# Reshaping a helical minibinder against ribosomal protein bS6

A tryptophan lay on the β-sheet at this site, among aliphatic side chains and a scattering of charges. The target was bS6, a protein of the bacterial small ribosomal subunit, and the binder was a helical design of 64 residues.

Target sequence: MLREYDFTIITKGDLVESEHHKVLQGYENLMTIKGGEILKRDDWGSKRLAYPIGKSFRGNYVNYDFVGAPDSVAEMERLMRIDDNVLRYLVVRMDEESDGAIDVSARKAELAKQDREAKEAEMKRRKE

Starting binder: MYTEEEQIILDAIELVAESYQGQITERTFEVFRAYLKQLGIPDETIEEALELFREYLEAVNAAR

Here is the predicted structure of the unmutated complex.
Amino acid sequence: MLREYDFTIITKGDLVESEHHKVLQGYENLMTIKGGEILKRDDWGSKRLAYPIGKSFRGNYVNYDFVGAPDSVAEMERLMRIDDNVLRYLVVRMDEESDGAIDVSARKAELAKQDREAKEAEMKRRKE
Amino acid sequence: MYTEEEQIILDAIELVAESYQGQITERTFEVFRAYLKQLGIPDETIEEALELFREYLEAVNAAR
Repeated sequence: MLREYDFTIITKGDLVESEHHKVLQGYENLMTIKGGEILKRDDWGSKRLAYPIGKSFRGNYVNYDFVGAPDSVAEMERLMRIDDNVLRYLVVRMDEESDGAIDVSARKAELAKQDREAKEAEMKRRKE
Repeated sequence: MYTEEEQIILDAIELVAESYQGQITERTFEVFRAYLKQLGIPDETIEEALELFREYLEAVNAAR
């Protein structure tokens, strides 16, 4: 049964773009097997880490919202724990109803609405 | 010294705040709430923790 997840992955800040894309593509493939679907991808870019992780002071932050199979998520987490290019990750299950199928179209619309509202609020603060 | 439950909540505050870059948005709070729920924290305690989470985010942003 597919579940909804919020997923943040932080990769080494010194990865060249092709290597960064390759790392992300691997996890995106796992998100989409067994009928999974990426609902939203936000590239938050290179950010300073609150604490160095190993010798890294910057990370590349990407946030996903997706529907996926729980055992695929377990495999993603297993791989990320041993992946030298992944500094940190967080996967959080977002759906509260275990009985019903996720309405993907409704979830995409809500996520898009939240994104528009956040961007409008930021634009308003910058103009003031 | 914190209780085990209090330490779990404090660790979650730092983890989610780091993951979301300290952003104060509805989504950040939804993710935090969902995370504590999956850790088994009771709903009443989660509501208290949300207030602490907001205060933490505000403090981090004020120090910048």

The tryptophan was the target's W44, which shared the sheet with D6, T8, L90 and V92. The binder met this surface with its first two helices and the loop between them. Each variant was made from the incumbent, the best design so far, and compared with it. All structures and binding effects here were computed, and none has been checked by experiment.

## 1. E18D+E30L+Q38I

E18D+E30L+Q38I was predicted to be severely damaging. In the starting binder, E18 hydrogen-bonded to target Y61, E30 to target Q114, and Q38 to the backbone of target R93. Aspartate has a shorter reach, and leucine and isoleucine cannot make side-chain hydrogen bonds, so each link was at risk. No reliable pose emerged to show which mattered.

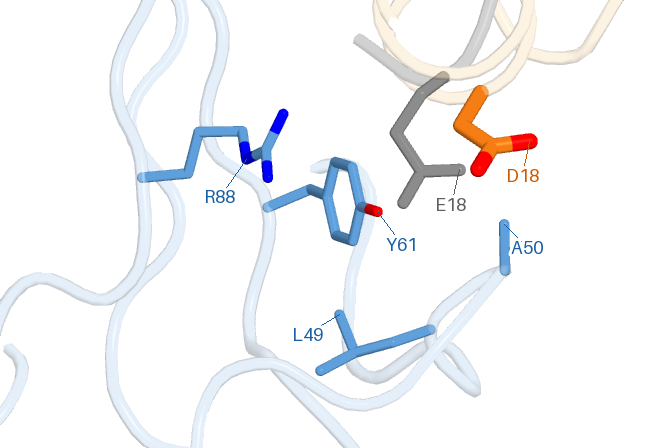
Binder E18D near target A50, Y61 and R88, with the old side chain gray, the new one orange and target residues blue. Each close-up shows one of several predicted models, with close polar atoms joined by dashes; the text goes by what most predictions agree on, which may be fewer bonds.

## 2. L15I+A34P

Computed binding fell steeply with L15I+A34P, and the complex could not be modeled with confidence. Binder L15 had rested against target R88 and L90, and A34 against target M94. Proline within the second helix was the obvious suspect, since it lacks a backbone NH, but β-branched isoleucine may also have fitted poorly.

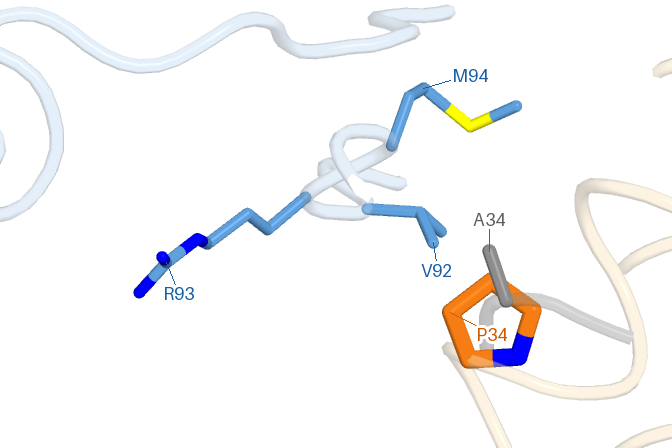
Binder A34P beside target V92, R93 and M94.

## 3. R27Q

R27Q was predicted to be tolerated, with binding about unchanged. The arginine had formed salt bridges with target D6 and D65 while lying near the positive target R107. Glutamine hydrogen-bonded to target D6 and N63 instead, and binder S19 and Y20 gained contacts on the sheet. These gains and the relief of repulsion may have offset the lost bridges. The incumbent kept R27.

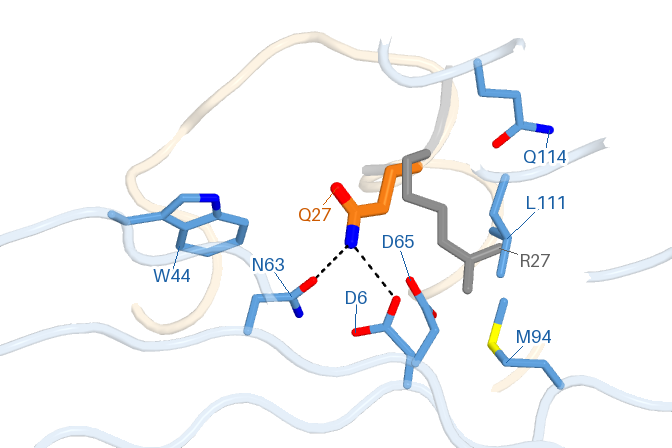
Binder R27Q with target D6, N63 and D65.

## 4. V31M+A34T

The V31M+A34T variant was predicted to bind far worse. Binder V31 had nestled among target D6, V92 and M94, with A34 also touching M94. Methionine may have been too long for that space, and threonine is a poor helix former, but without a dependable pose both remained conjectures.

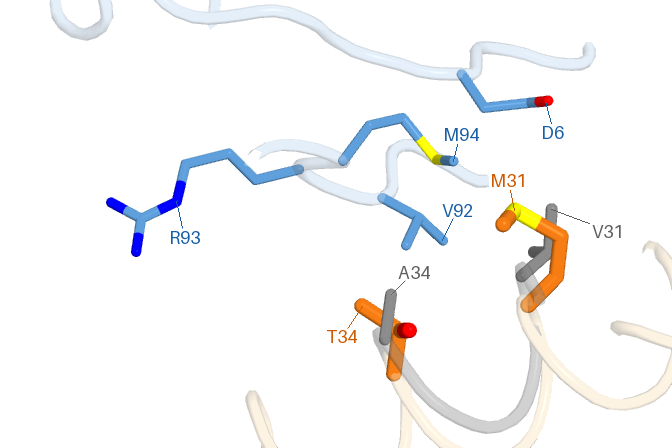
Binder V31M+A34T opposite target D6, V92 and M94.

## 5. S19R

S19R alone sent computed binding sharply down and left no credible pose. The small serine had sat against target T8. Arginine probably brought a long, charged side chain into a partly nonpolar patch, close to the target's own R88.

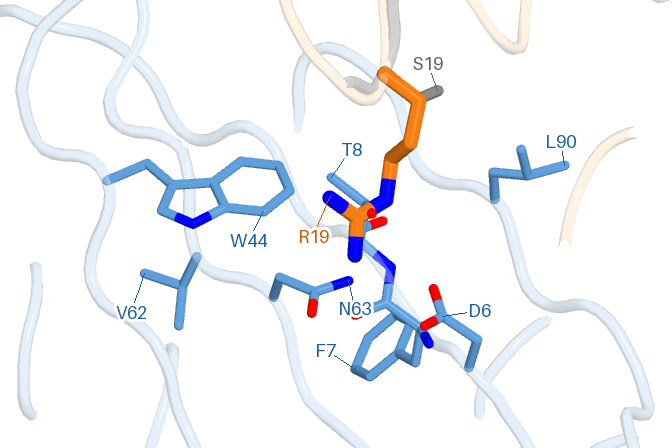
Binder S19R, laid onto the earlier design's pose, near target T8, N63 and L90.

## 6. Y20E

Y20E left computed binding essentially level. The tyrosine had hydrogen-bonded to target D6 and N63 and leaned on target W44. Glutamate gave this up and placed a negative charge near D6, while binder S19 gained contact with target L90. The contacts did not explain so mild a result, but the tyrosine appeared dispensable. The incumbent stayed.

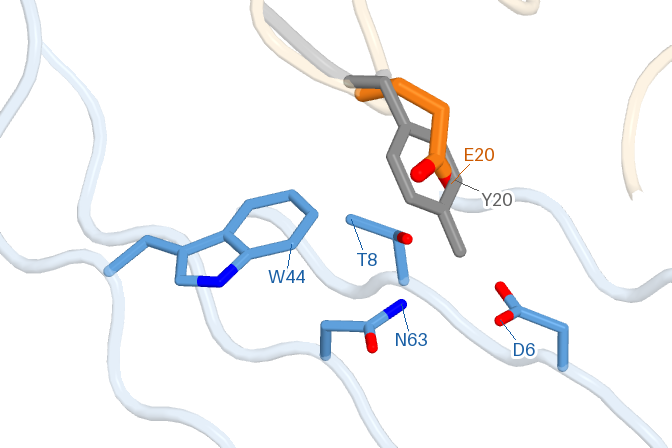
Binder Y20E with target D6, W44 and N63.

## 7. Y20A+E30G+Y35I

Y20A+E30G+Y35I was predicted to bind much worse, and its placement on the target was uncertain. Alanine removed the ring beside target W44, glycine removed the bond to target Q114, and isoleucine replaced the ring covering target L90 and V92. Since Y20 had already been replaced without penalty, suspicion fell more on a helix loosened by glycine or on the loss of Y35.

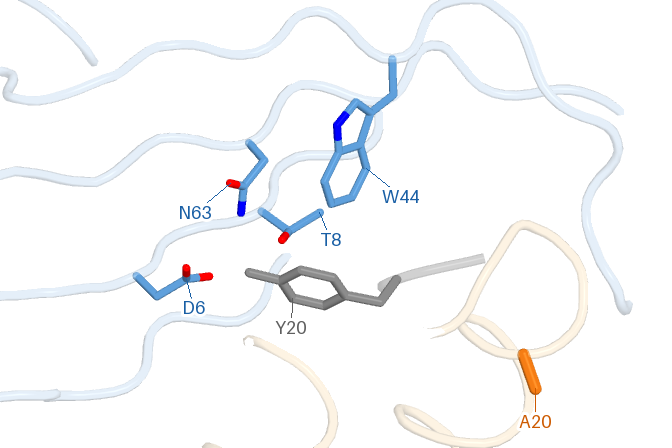
Binder Y20A, laid onto the earlier design's pose, near target D6, W44 and N63.

## 8. E30Y+Y35M

A large drop in computed binding followed E30Y+Y35M, again without a trustworthy pose. Binder E30 had hydrogen-bonded to target Q114, and Y35 had lain over target L90 and V92. Flexible methionine may be a poor substitute for a flat ring there, although the bulky tyrosine at 30 could equally have been responsible.

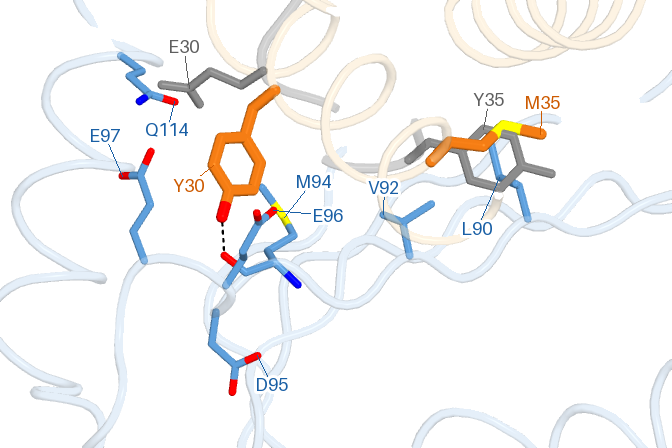
Binder E30Y+Y35M with target L90, V92, M94 and Q114.

## 9. S19D+Q38F

S19D+Q38F was predicted to be heavily damaging and gave no convincing complex. Aspartate put a charge where serine had touched target T8, and phenylalanine could not keep glutamine's hydrogen bond to the target R93 backbone. Together with S19R, this hinted that position 19 disliked either charge, though Q38F clouded the inference.

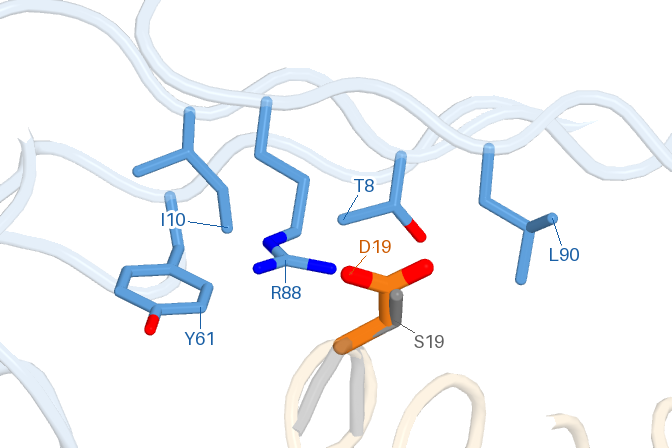
Binder S19D, laid onto the earlier design's pose, near target T8, I10, R88 and L90.

## 10. Y20H

Y20H was predicted to be advantageous. Histidine kept a hydrogen bond to target D6 but relinquished target N63 and the packing on W44. Meanwhile binder S19 gained a backbone hydrogen bond to target T8 and contact with target L90. The smaller ring may have let the first helix settle onto the sheet without glutamate's repulsion. This variant became the incumbent.

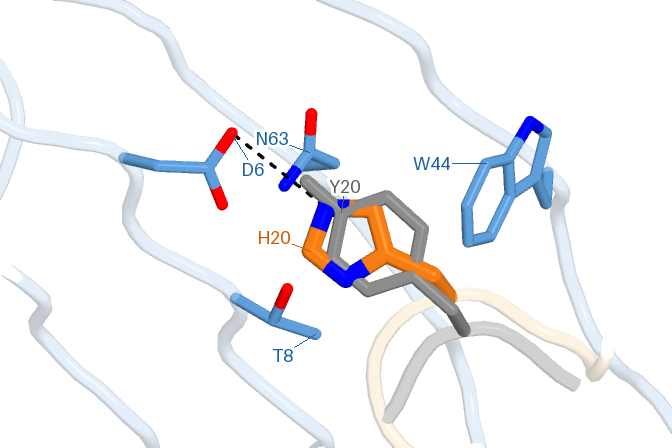
Binder Y20H with target D6, T8, W44 and N63.

## 11. S19L+G22A+A34L

Computed binding went up with S19L+G22A+A34L. Serine at 19 had touched target T8 and L90, whereas leucine also reached I10, R88 and Y89. Glycine at 22 had only grazed target Y51, but alanine packed against target W44. Leucine at 34 extended the contact with target M94 to E96.

Nearby, binder Q23 came to rest on target W44 as Q21 left it, and Q21 hydrogen-bonded to target Y61 and the R48 backbone. Binder H20 lost its bond to target D6. Broader nonpolar burial was a plausible source of the gain, though no single replacement could be credited. All three were carried forward.

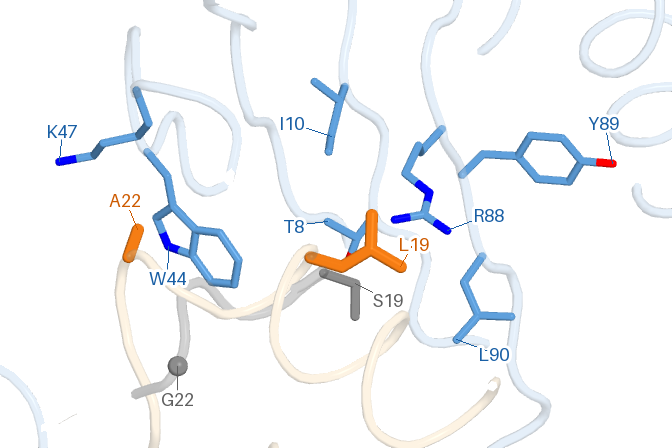
Binder S19L+G22A against target T8, I10, W44, R88 and L90.

## 12. V31R

With V31R, the design was predicted to bind far worse. Arginine formed a salt bridge with target D6 and still touched target M94, but valine's contact with target V92 disappeared. Binder R27 now lay near target K40 instead of R107. The new ion pair apparently could not pay for putting a large, charged group in a snug nonpolar position.

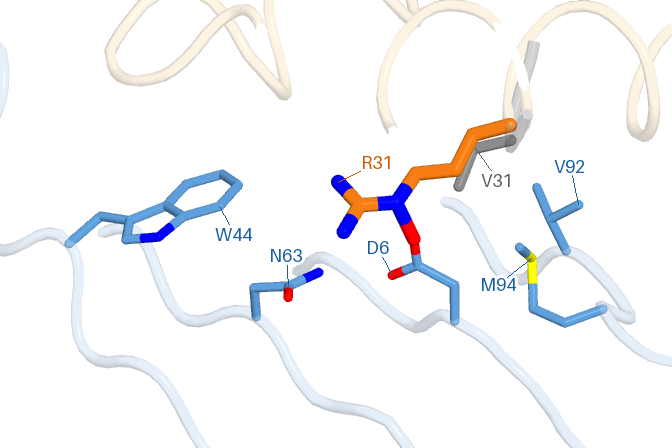
Binder V31R with target D6, V92 and M94.

## 13. E14Q+Q38L

E14Q+Q38L lowered computed binding substantially. In the incumbent, E14 hydrogen-bonded to target Y51, while Q38 packed against target R93 and bonded to its backbone. Neither new residue held a stable contact. Glutamine is a weaker acceptor than glutamate and leucine has no polar tip, so either could have cost the binder an anchor.

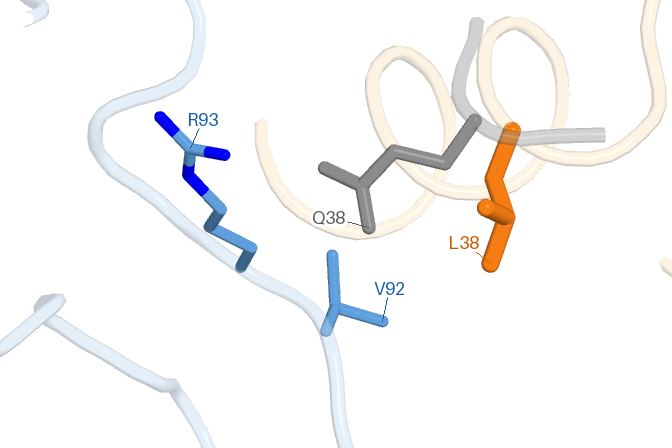
Binder Q38L near target V92 and R93.

## 14. L15D+L19N

The L15D+L19N variant was predicted to bind worse. Aspartate at 15 exchanged packing on target R88 and L90 for a salt bridge with R88. Asparagine at 19 kept target T8, R88 and L90 but lost I10 and Y89. New polar links from binder H20 to target D6 and binder K37 to target E97 did not compensate, suggesting that this patch preferred hydrophobic cover.

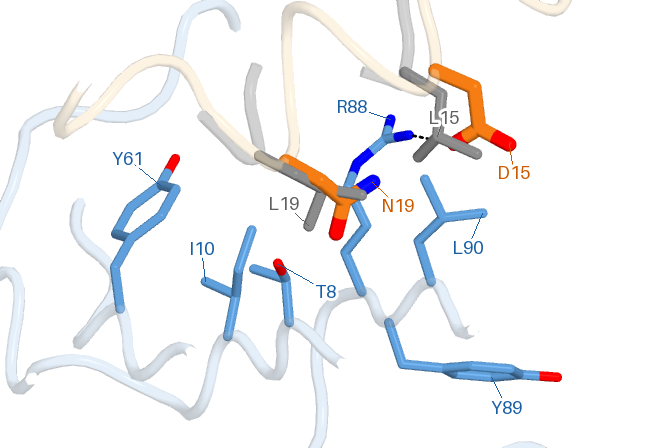
Binder L15D+L19N over target T8, I10, R88 and L90.

## 15. H20T+R27H

H20T+R27H was predicted to be strongly damaging. Threonine scarcely reached target W44, on which H20 had packed. Histidine at 27 hydrogen-bonded to target D6 but lost arginine's bridges to D6 and D65. Binder L15 also left target L90, A22 left target W44, and Q21 lost the target R48 backbone. Because R27Q had been tolerated earlier, this wider shift may have mattered more than the charge.

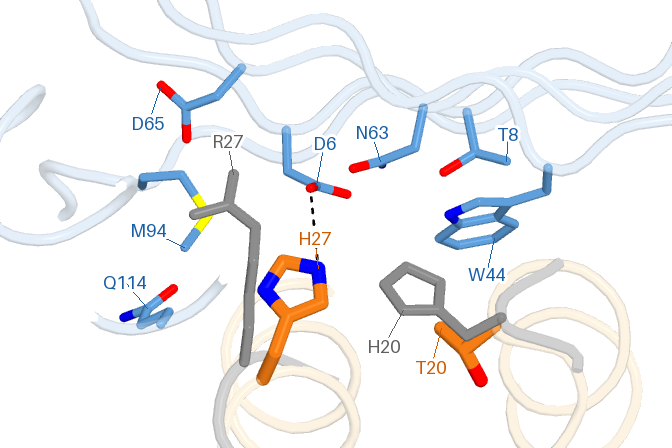
Binder H20T+R27H with target D6, W44 and D65.

## 16. E14Q+H20Q

Computed binding dropped a long way with E14Q+H20Q. Glutamine at 20 packed on target W44 as histidine had, whereas glutamine at 14 lost the hydrogen bond to target Y51. That pointed toward E14, although the replacement was never made alone and the histidine ring may also have counted.

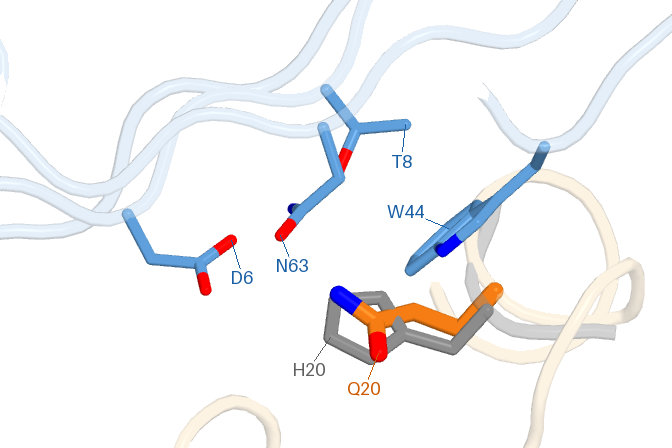
Binder H20Q near target D6, T8 and W44.

## 17. E14Q+E18Q+L34V

E14Q+E18Q+L34V was predicted to be damaging. Binder Q14 only brushed target Y51. Binder E18 had bonded to target Y61 and the A50 backbone, but Q18 turned to Y51, bonding to its side chain and backbone. Valine at 34 kept target M94 and traded E96 for V92. The loss was smaller than in the earlier E14Q variants, perhaps because Q18 partly took over the hold on Y51.

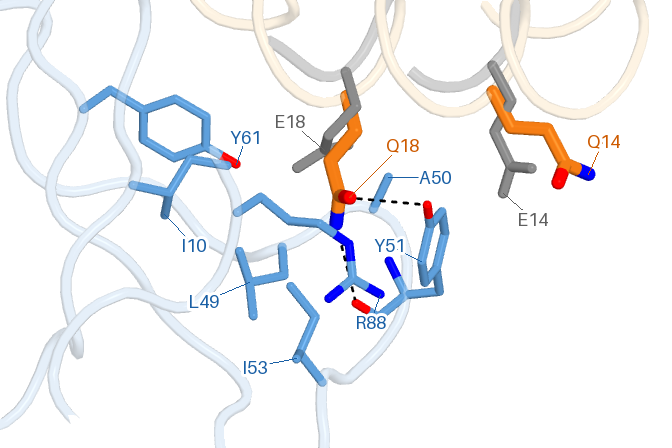
Binder E14Q+E18Q with target A50, Y51 and Y61.

## 18. M1G+T25S

The M1G+T25S variant was predicted to bind better. Binder position 1 made no lasting contact before or after, and serine at 25 merely skimmed target A118, as threonine had. The contacts offered no explanation for the gain. Both replacements entered the incumbent.

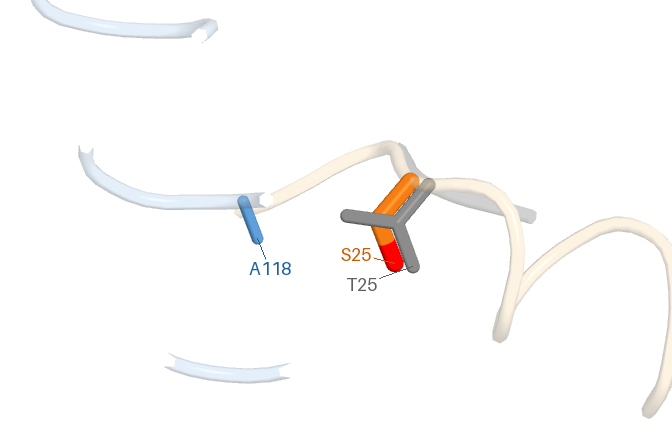
Binder T25S near target A118.

## 19. L15K+Q21G+V60I

Computed binding went down with L15K+Q21G+V60I. Lysine at 15 kept target L90 but lost leucine's contact with target R88, a like charge. Glycine at 21 gave up the hydrogen bonds to target Y61 and the R48 backbone, and binder A22 slipped off target W44. Position 60 made no steady contact in either form. The losses at 15 and 21 probably outweighed new bonds from binder H20 to target D6 and T8, and the incumbent stood.

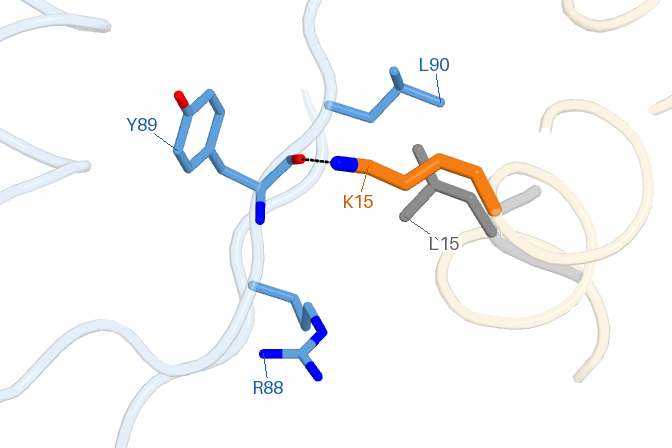
Binder L15K with target R88, Y89 and L90.

## The resulting design

The best design was variant 18, carrying M1G+S19L+Y20H+G22A+T25S+A34L. It was predicted to bind far better than the starting binder, with a confidently modeled interface.

Final binder: GYTEEEQIILDAIELVAELHQAQISERTFEVFRLYLKQLGIPDETIEEALELFREYLEAVNAAR

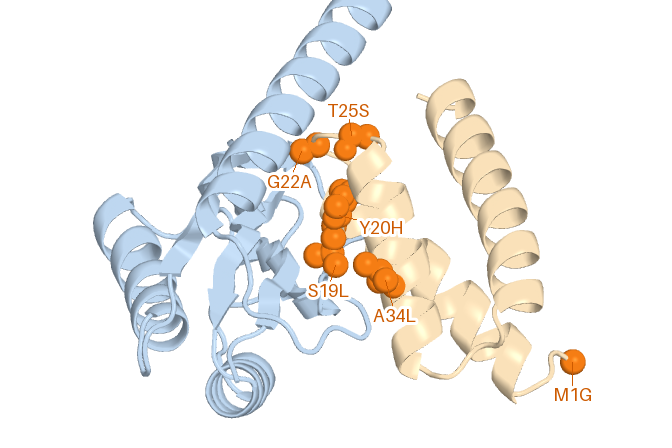
The whole final complex, with the target pale blue, the binder pale orange and side chains that differ from the start as orange spheres.

## What the target wants

The predictions favored nonpolar cover across the sheet. That meant leucines at binder positions 15 and 19 over target T8, I10, R88 and L90, and compact V31, L34 and aromatic Y35 over target L90, V92 and M94. Around target W44 they favored histidine at 20, with A22 and Q23 packing alongside.

Polar side chains belonged around this core: E14 for target Y51, E18 near target A50 and R88, Q21 for target Y61 and the R48 backbone, K37 for target E96, and Q38 for the target R93 backbone. Binder R27 paired with target D6 and D65, although glutamine served about as well in the starting design.

The clearest things to avoid, each tested alone, were arginine at 19 and at 31. Evidence from combined replacements also argued against charge at 15, proline or glycine within the second helix, and giving up E14, E30, Y35 or Q38. In these models, a new salt bridge did not make up for lost hydrophobic packing.